# A nanobody against a glutathione synthetase N-terminal domain

Our target is a prokaryotic glutathione synthetase N-terminal domain-containing protein from Gammaproteobacteria, possibly just one domain of it.

Target sequence: MGVSLGVVMDPIADIHPAKDTTLAMLLSAQQRGWKLYYIRQNDLHVRDGVAWARMQALNVHDDLSDWFTLGESISTPLQAPMEWVL

Starting nanobody: QVQLVESGGGLVQAGGSLRLSCAASERGFRILIMGWFRQAPGKEREFVAAINWSGGSTDYADSVKGRFTISRDNNKNTISLQMNSLKPEDTAVYYCAALAANMLLRLGQSFNHWGQGTQVTVSS

This is the structural model for those sequences.
């Protein structure tokens, strides 16, 4: 039922939301009720034949001066059963 | 728009070596993880090896450890699999696979792009 999306991008603090469509796209995904997670490119790794990602919950705001909030860091296998995304 | 093209398969005698390559072409996608799987006739597809974005993390199936080496080139879009000390049980179609995203990655999925495969045959 619920959709969880990893957002794989450059350091989020370096994004200029007034010049970049990133905020608009993330707001749209969030308005659909999708859960967002921020992932840096180097937060992906392979362990025991399984892909893993370290990620942080991401919330975005329609406020160019304060447009994102990052939550707790978690590490999870990408091949895990769908239950962890619900 | 990620395409994966394997090359380097062929026929080799037991004890021999082959080097497989996989080139990814992409527009606006980052190829976060690449790897190899194989499937022999009548068997399920099995994991062989994988390598992450930086090349600093690799993993191998137990059946190939010490014989196979995965590497990734500097531009991140090409991987190789050096296969040494080949055995008849290594005979299979080898598939290149990738986890790629253009920024958004739906969680709960793993390798989401696959090549068409290249045949490796090891004769005794």

The site combines strands, around target residues 4–8 and 44–51, with helical residues such as Met25 and a loop carrying Leu78 and Gln79. Numbering runs sequentially along each chain, without an antibody scheme.

Every structure here is computed, and every change in binding is a model's judgment of the interface rather than a measurement. Each candidate makes one substitution in the reference, the best nanobody so far, and is compared with it.

## Around the three binding loops

We begin with S110P in CDR3, where the binder's serine hydrogen-bonds to and rests against target Gln79. Predicted binding is essentially unchanged. Proline keeps the packing without the hydrogen bond, suggesting that serine's bond contributes little.

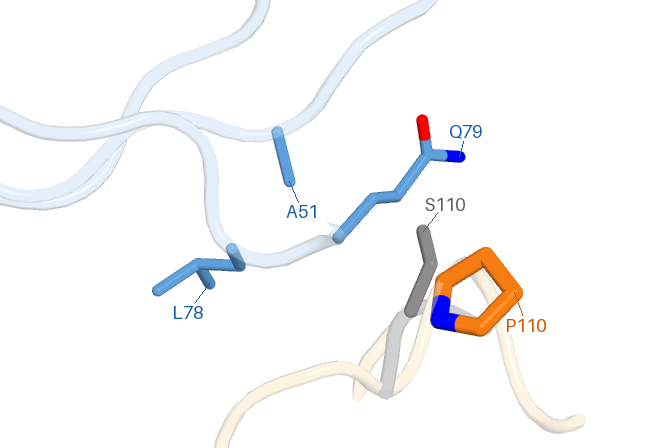
S110P beside target Ala51, Leu78 and Gln79, with the old side chain gray, the new one orange and target residues blue. Each close-up shows one of several predicted models, with close polar atoms joined by dashes; the text goes by what most predictions agree on, which may be fewer bonds.

N52Y replaces a CDR2 asparagine that bonds to the backbone of target Leu44 and touches His45. The predicted effect is neutral. Tyrosine lies against His45 and Val46 and bonds to the Val46 backbone, perhaps an even trade.

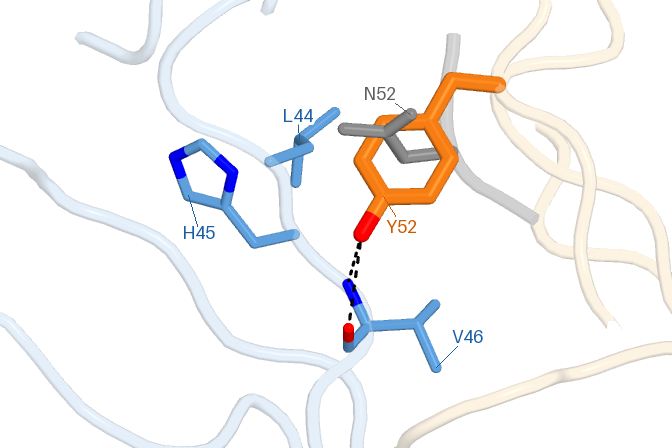
N52Y with target Leu44, His45 and Val46.

In CDR1, R30H removes an arginine that forms a salt bridge with target Asp10 and both touches and hydrogen-bonds to Gln41. The modelled interaction holds steady. Histidine makes no lasting target contact, so the salt bridge appears dispensable.

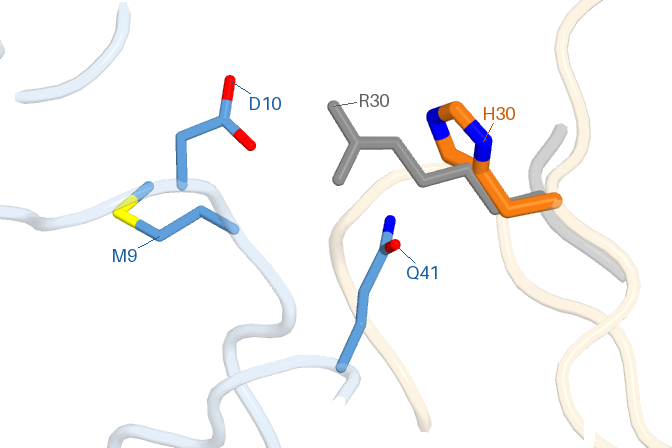
R30H near target Met9, Asp10 and Gln41.

N52F returns to the asparagine beside target Leu44 and His45. Predicted binding is weaker, and the model cannot place the nanobody reliably. Phenylalanine lacks tyrosine's hydroxyl, so a polar group may matter here, though no dependable contacts confirm it.

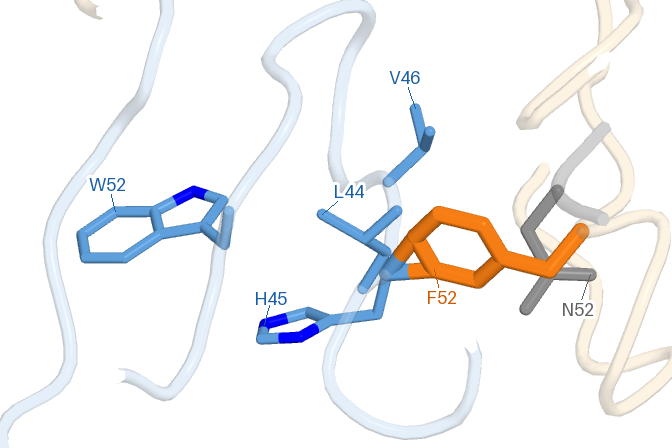
N52F with target Leu44, His45, Val46 and Trp52.

L32I reshapes a CDR1 leucine that sits against target Val8 and Leu44. Predicted binding stays about level. Isoleucine touches only Leu44, which seems to be enough, and the starting design remains the reference.

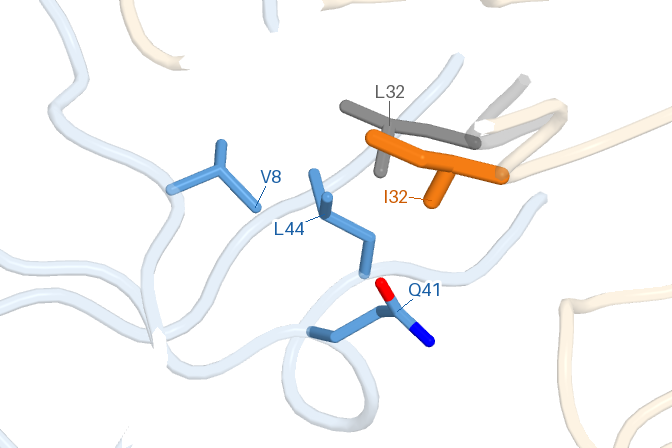
L32I with target Val8, Gln41 and Leu44.

S110N revisits the binder serine that bonds to target Gln79. Predicted binding is stronger. Asparagine keeps the Gln79 contacts and adds hydrogen bonds to the backbone of target Gly49 and Ala51, so its amide probably ties these two stretches together. Elsewhere, binder Leu99 now meets target Leu78. This candidate becomes the reference.

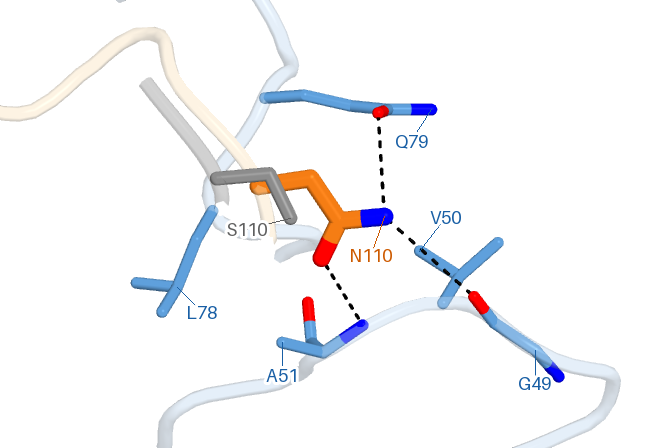
S110N among target Gly49, Val50, Ala51, Leu78 and Gln79.

Next comes D59Y in CDR2. The binder's aspartate now touches target Val46 and bonds to the backbone of Asp48, close to that residue's negative charge. The result is a predicted gain. Tyrosine lies against His45 and Val46, and both the added packing and relief from charge repulsion could contribute. The reference now carries S110N and D59Y.

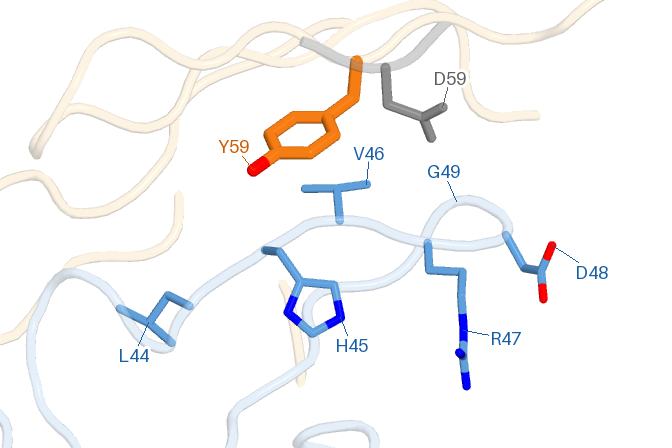
D59Y beside target residues Leu44 through Gly49.

## CDR3, between the first strand and the Gln79 loop

L107V shortens a binder leucine that pairs backbone to backbone with target Ser4 and nestles among Ser4, Leu5, Gly6, Tyr37, Met55 and Met82. Predicted binding is much weaker. Valine touches only Gln79, which suggests that the loop shifts when leucine no longer fills this pocket.

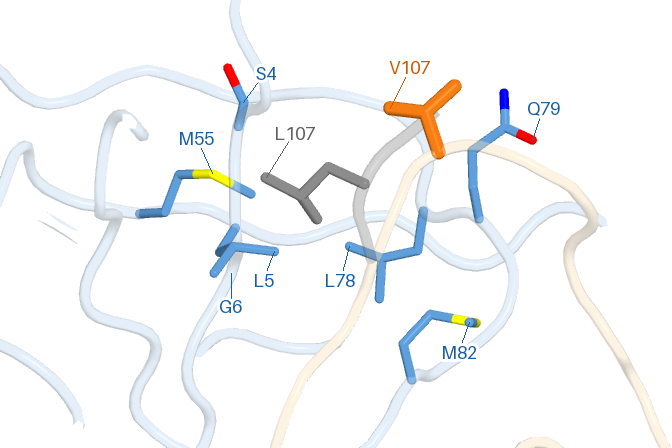
L107V with target Ser4, Leu5, Gly6, Met55, Leu78, Gln79 and Met82.

N110G removes the binder side chain that now touches target Val50, Ala51 and Gln79 and hydrogen-bonds to Gln79 and the Ala51 backbone. The modelled interaction gets weaker. Glycine makes only a backbone bond with Leu78, presumably a poor exchange for the amide's bridge.

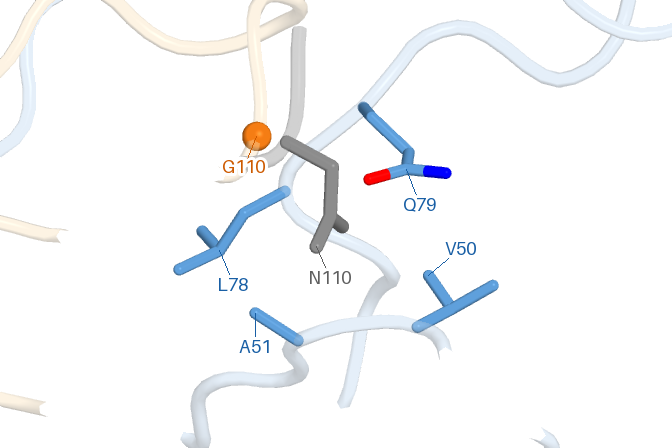
N110G with target Val50, Ala51, Leu78 and Gln79.

G108R puts a long, charged side chain on a binder glycine whose backbone bonds to that of target Leu78. We see a large predicted loss. Arginine only grazes Gln79, and binder Leu107 loses its bond to target Ser4. The loop may need glycine's small size or unusual backbone freedom.

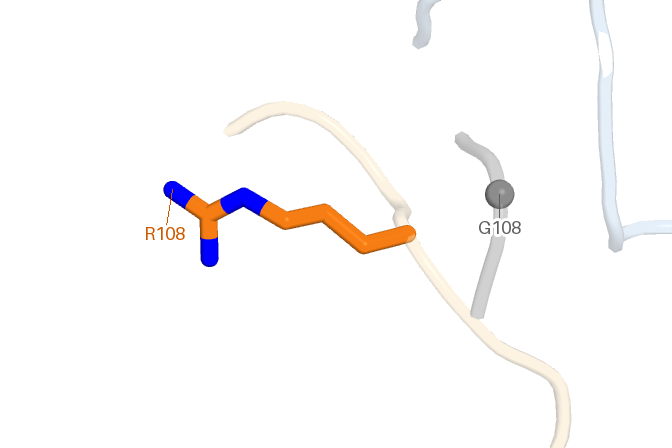
G108R, with the old binder laid onto the new pose and no target residue near enough to draw.

Next door, Q109L changes a binder glutamine that meets target Gln79 backbone to backbone. The predicted effect is negative. That bond survives, while binder Phe111 loses touch with target Val50. The contacts offer no clear explanation.

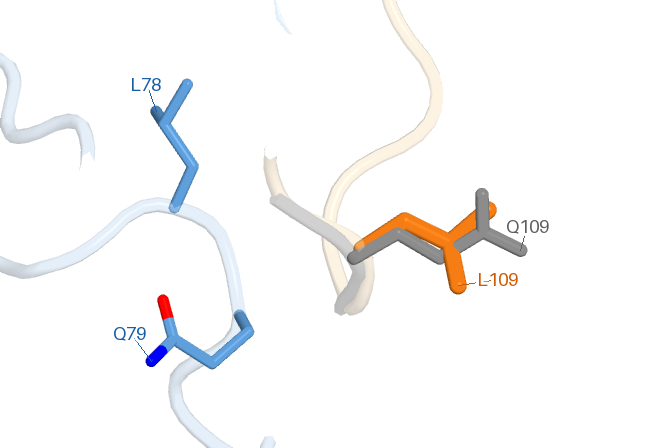
Q109L beside target Leu78 and Gln79.

## The strand around Val46 and its surroundings

I33F enlarges a CDR1 isoleucine resting on target Val46. Predicted binding is sharply reduced. Phenylalanine touches Leu44, His45 and Val46, but binder Asn110 loses its packing against Ala51 and its hydrogen bond to Gln79. The bulkier ring may push CDR3 out of position.

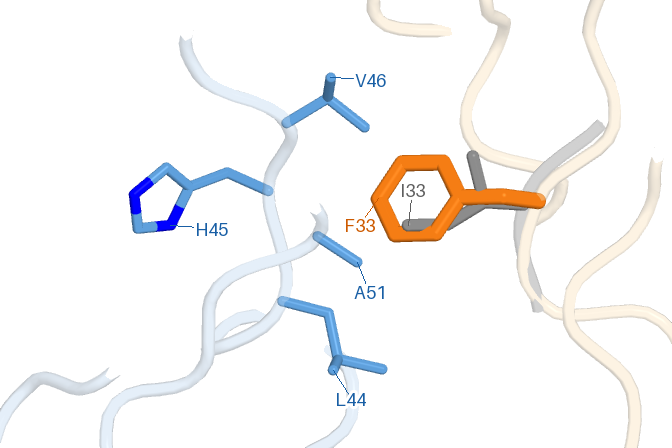
I33F with target Leu44, His45, Val46 and Ala51.

N52D puts a charge on the binder residue that bonds to the target's Leu44 backbone. Predicted binding hardly moves, although aspartate merely brushes Leu44. That bond therefore looks optional. Asparagine, tyrosine and aspartate all have polar groups, but why phenylalanine differs remains uncertain.

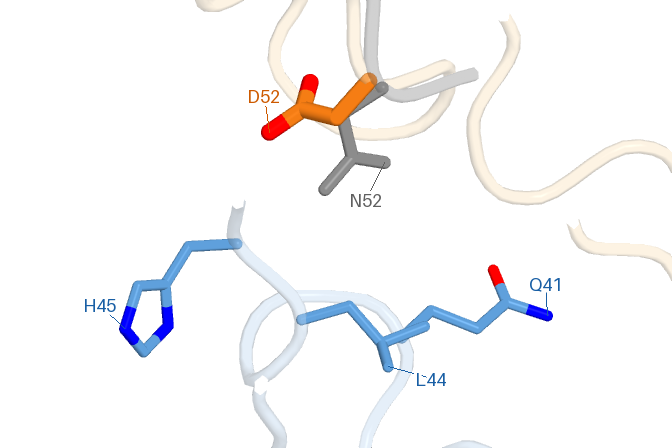
N52D near target Gln41, Leu44 and His45.

L99K replaces the CDR3 leucine that leans on target Leu78. The modelled interaction gets far weaker, and no trustworthy binding arrangement emerges. One plausible reason is the cost of placing a charge in hydrophobic surroundings.

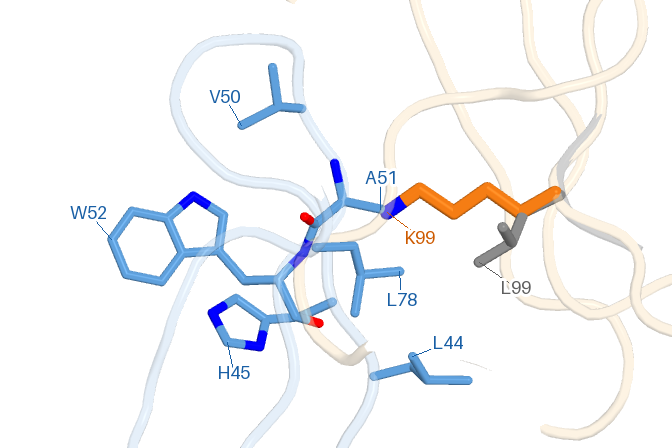
L99K laid onto the earlier design's pose, with target Leu44, His45, Val50, Ala51, Trp52 and Leu78.

## CDR3, from the Leu107 pocket to Gly49

N110Q lengthens by one carbon the binder amide linking target Ala51 and Gln79. The predicted effect is strongly negative. Glutamine still touches Val50 and Ala51 and bonds to the Ala51 backbone, but it loses Gln79, as does the backbone of binder Gln109. The bridge apparently depends on asparagine's exact length.

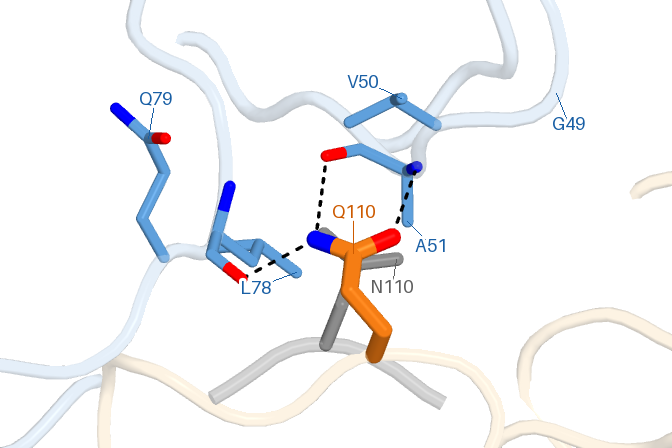
N110Q among target Gly49, Val50, Ala51, Leu78 and Gln79.

L107N puts a polar side chain in place of the binder leuc's hydrocarbon, which packs between the target's first strand, Tyr37, Met55 and Met82. Predicted binding is reduced. Asparagine finds no stable target contact. Taken with valine, this suggests that the pocket needs both leucine's reach and its nonpolar character.

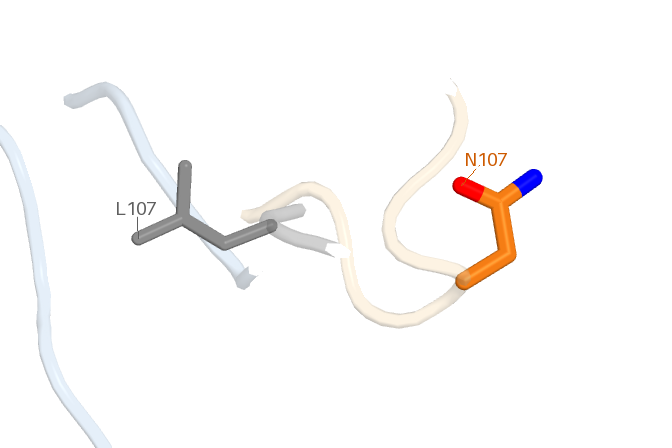
L107N, with the old binder laid onto the new pose and no target residue near enough to draw.

G108N gives a modest side chain to the binder glycine paired with target Leu78. This brings a predicted loss. Asparagine only skims Leu78, Gln79 and Pro81, the backbone bond disappears, and binder Asn110 lets go of Gln79. The loss is smaller than with arginine, consistent with a tight spot that suits glycine.

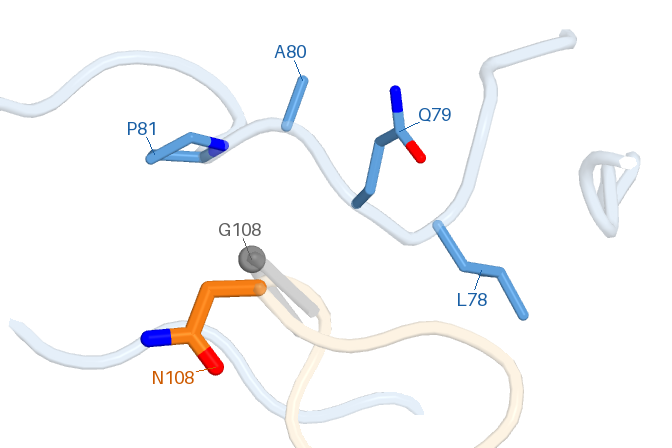
G108N beside target Leu78, Gln79, Ala80 and Pro81.

F111Y adds a hydroxyl to a binder ring that rests on target Val50. Predicted binding is improved. Tyrosine gives up that packing and hydrogen-bonds to the backbone of target Gly49, probably the source of the gain. This candidate becomes the reference.

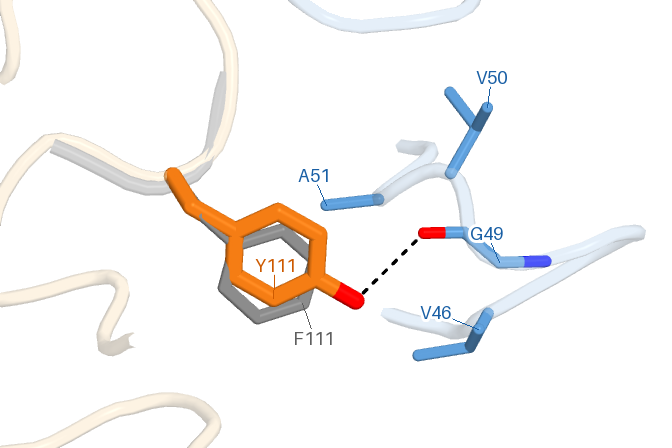
F111Y with target Val46, Gly49, Val50 and Ala51.

## The whole interface

The best design overall combines S110N, D59Y and F111Y. Its predicted binding is far stronger than the starting nanobody's, and the model is confident in its interface.

Final nanobody: QVQLVESGGGLVQAGGSLRLSCAASERGFRILIMGWFRQAPGKEREFVAAINWSGGSTYYADSVKGRFTISRDNNKNTISLQMNSLKPEDTAVYYCAALAANMLLRLGQNYNHWGQGTQVTVSS

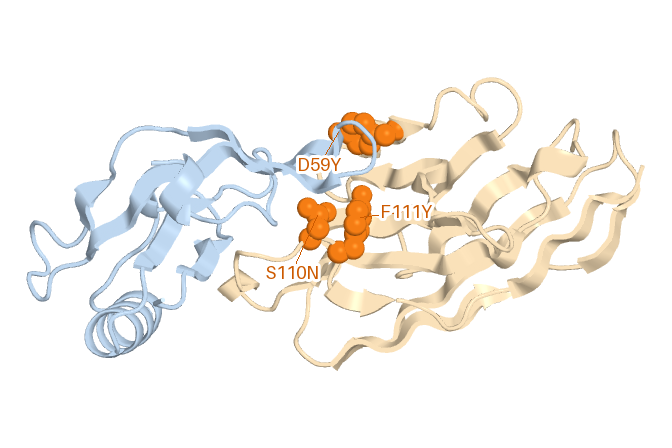
The final complex, with the target pale blue, the binder pale orange and side chains that differ from the start as orange spheres.

So what does this target want? The predictions favor a CDR3 that pairs along the target's first strand, with the backbones of binder Met103, Leu105 and Leu107 bonded to Val8, Gly6 and Ser4. Of these positions only 107 is varied, and it prefers leucine to a shorter or polar side chain.

At the target's Leu78–Gln79 loop, the model favors binder Leu99 for hydrophobic packing, glycine at 108, glutamine over leucine at 109, and asparagine at 110 to bridge Ala51 and Gln79. Along the target's His45–Gly49 stretch, it favors a compact Ile33, Tyr59 against His45 and Val46, and Tyr111 bonded to the Gly49 backbone.

Binder positions 30 and 32 tolerate the substitutions tried, and 52 accepts several side chains with polar groups. The predictions argue against extra bulk at 33 or 108, lysine at 99, phenylalanine at 52, aspartate at 59 beside target Asp48, and either removing or lengthening the amide at 110.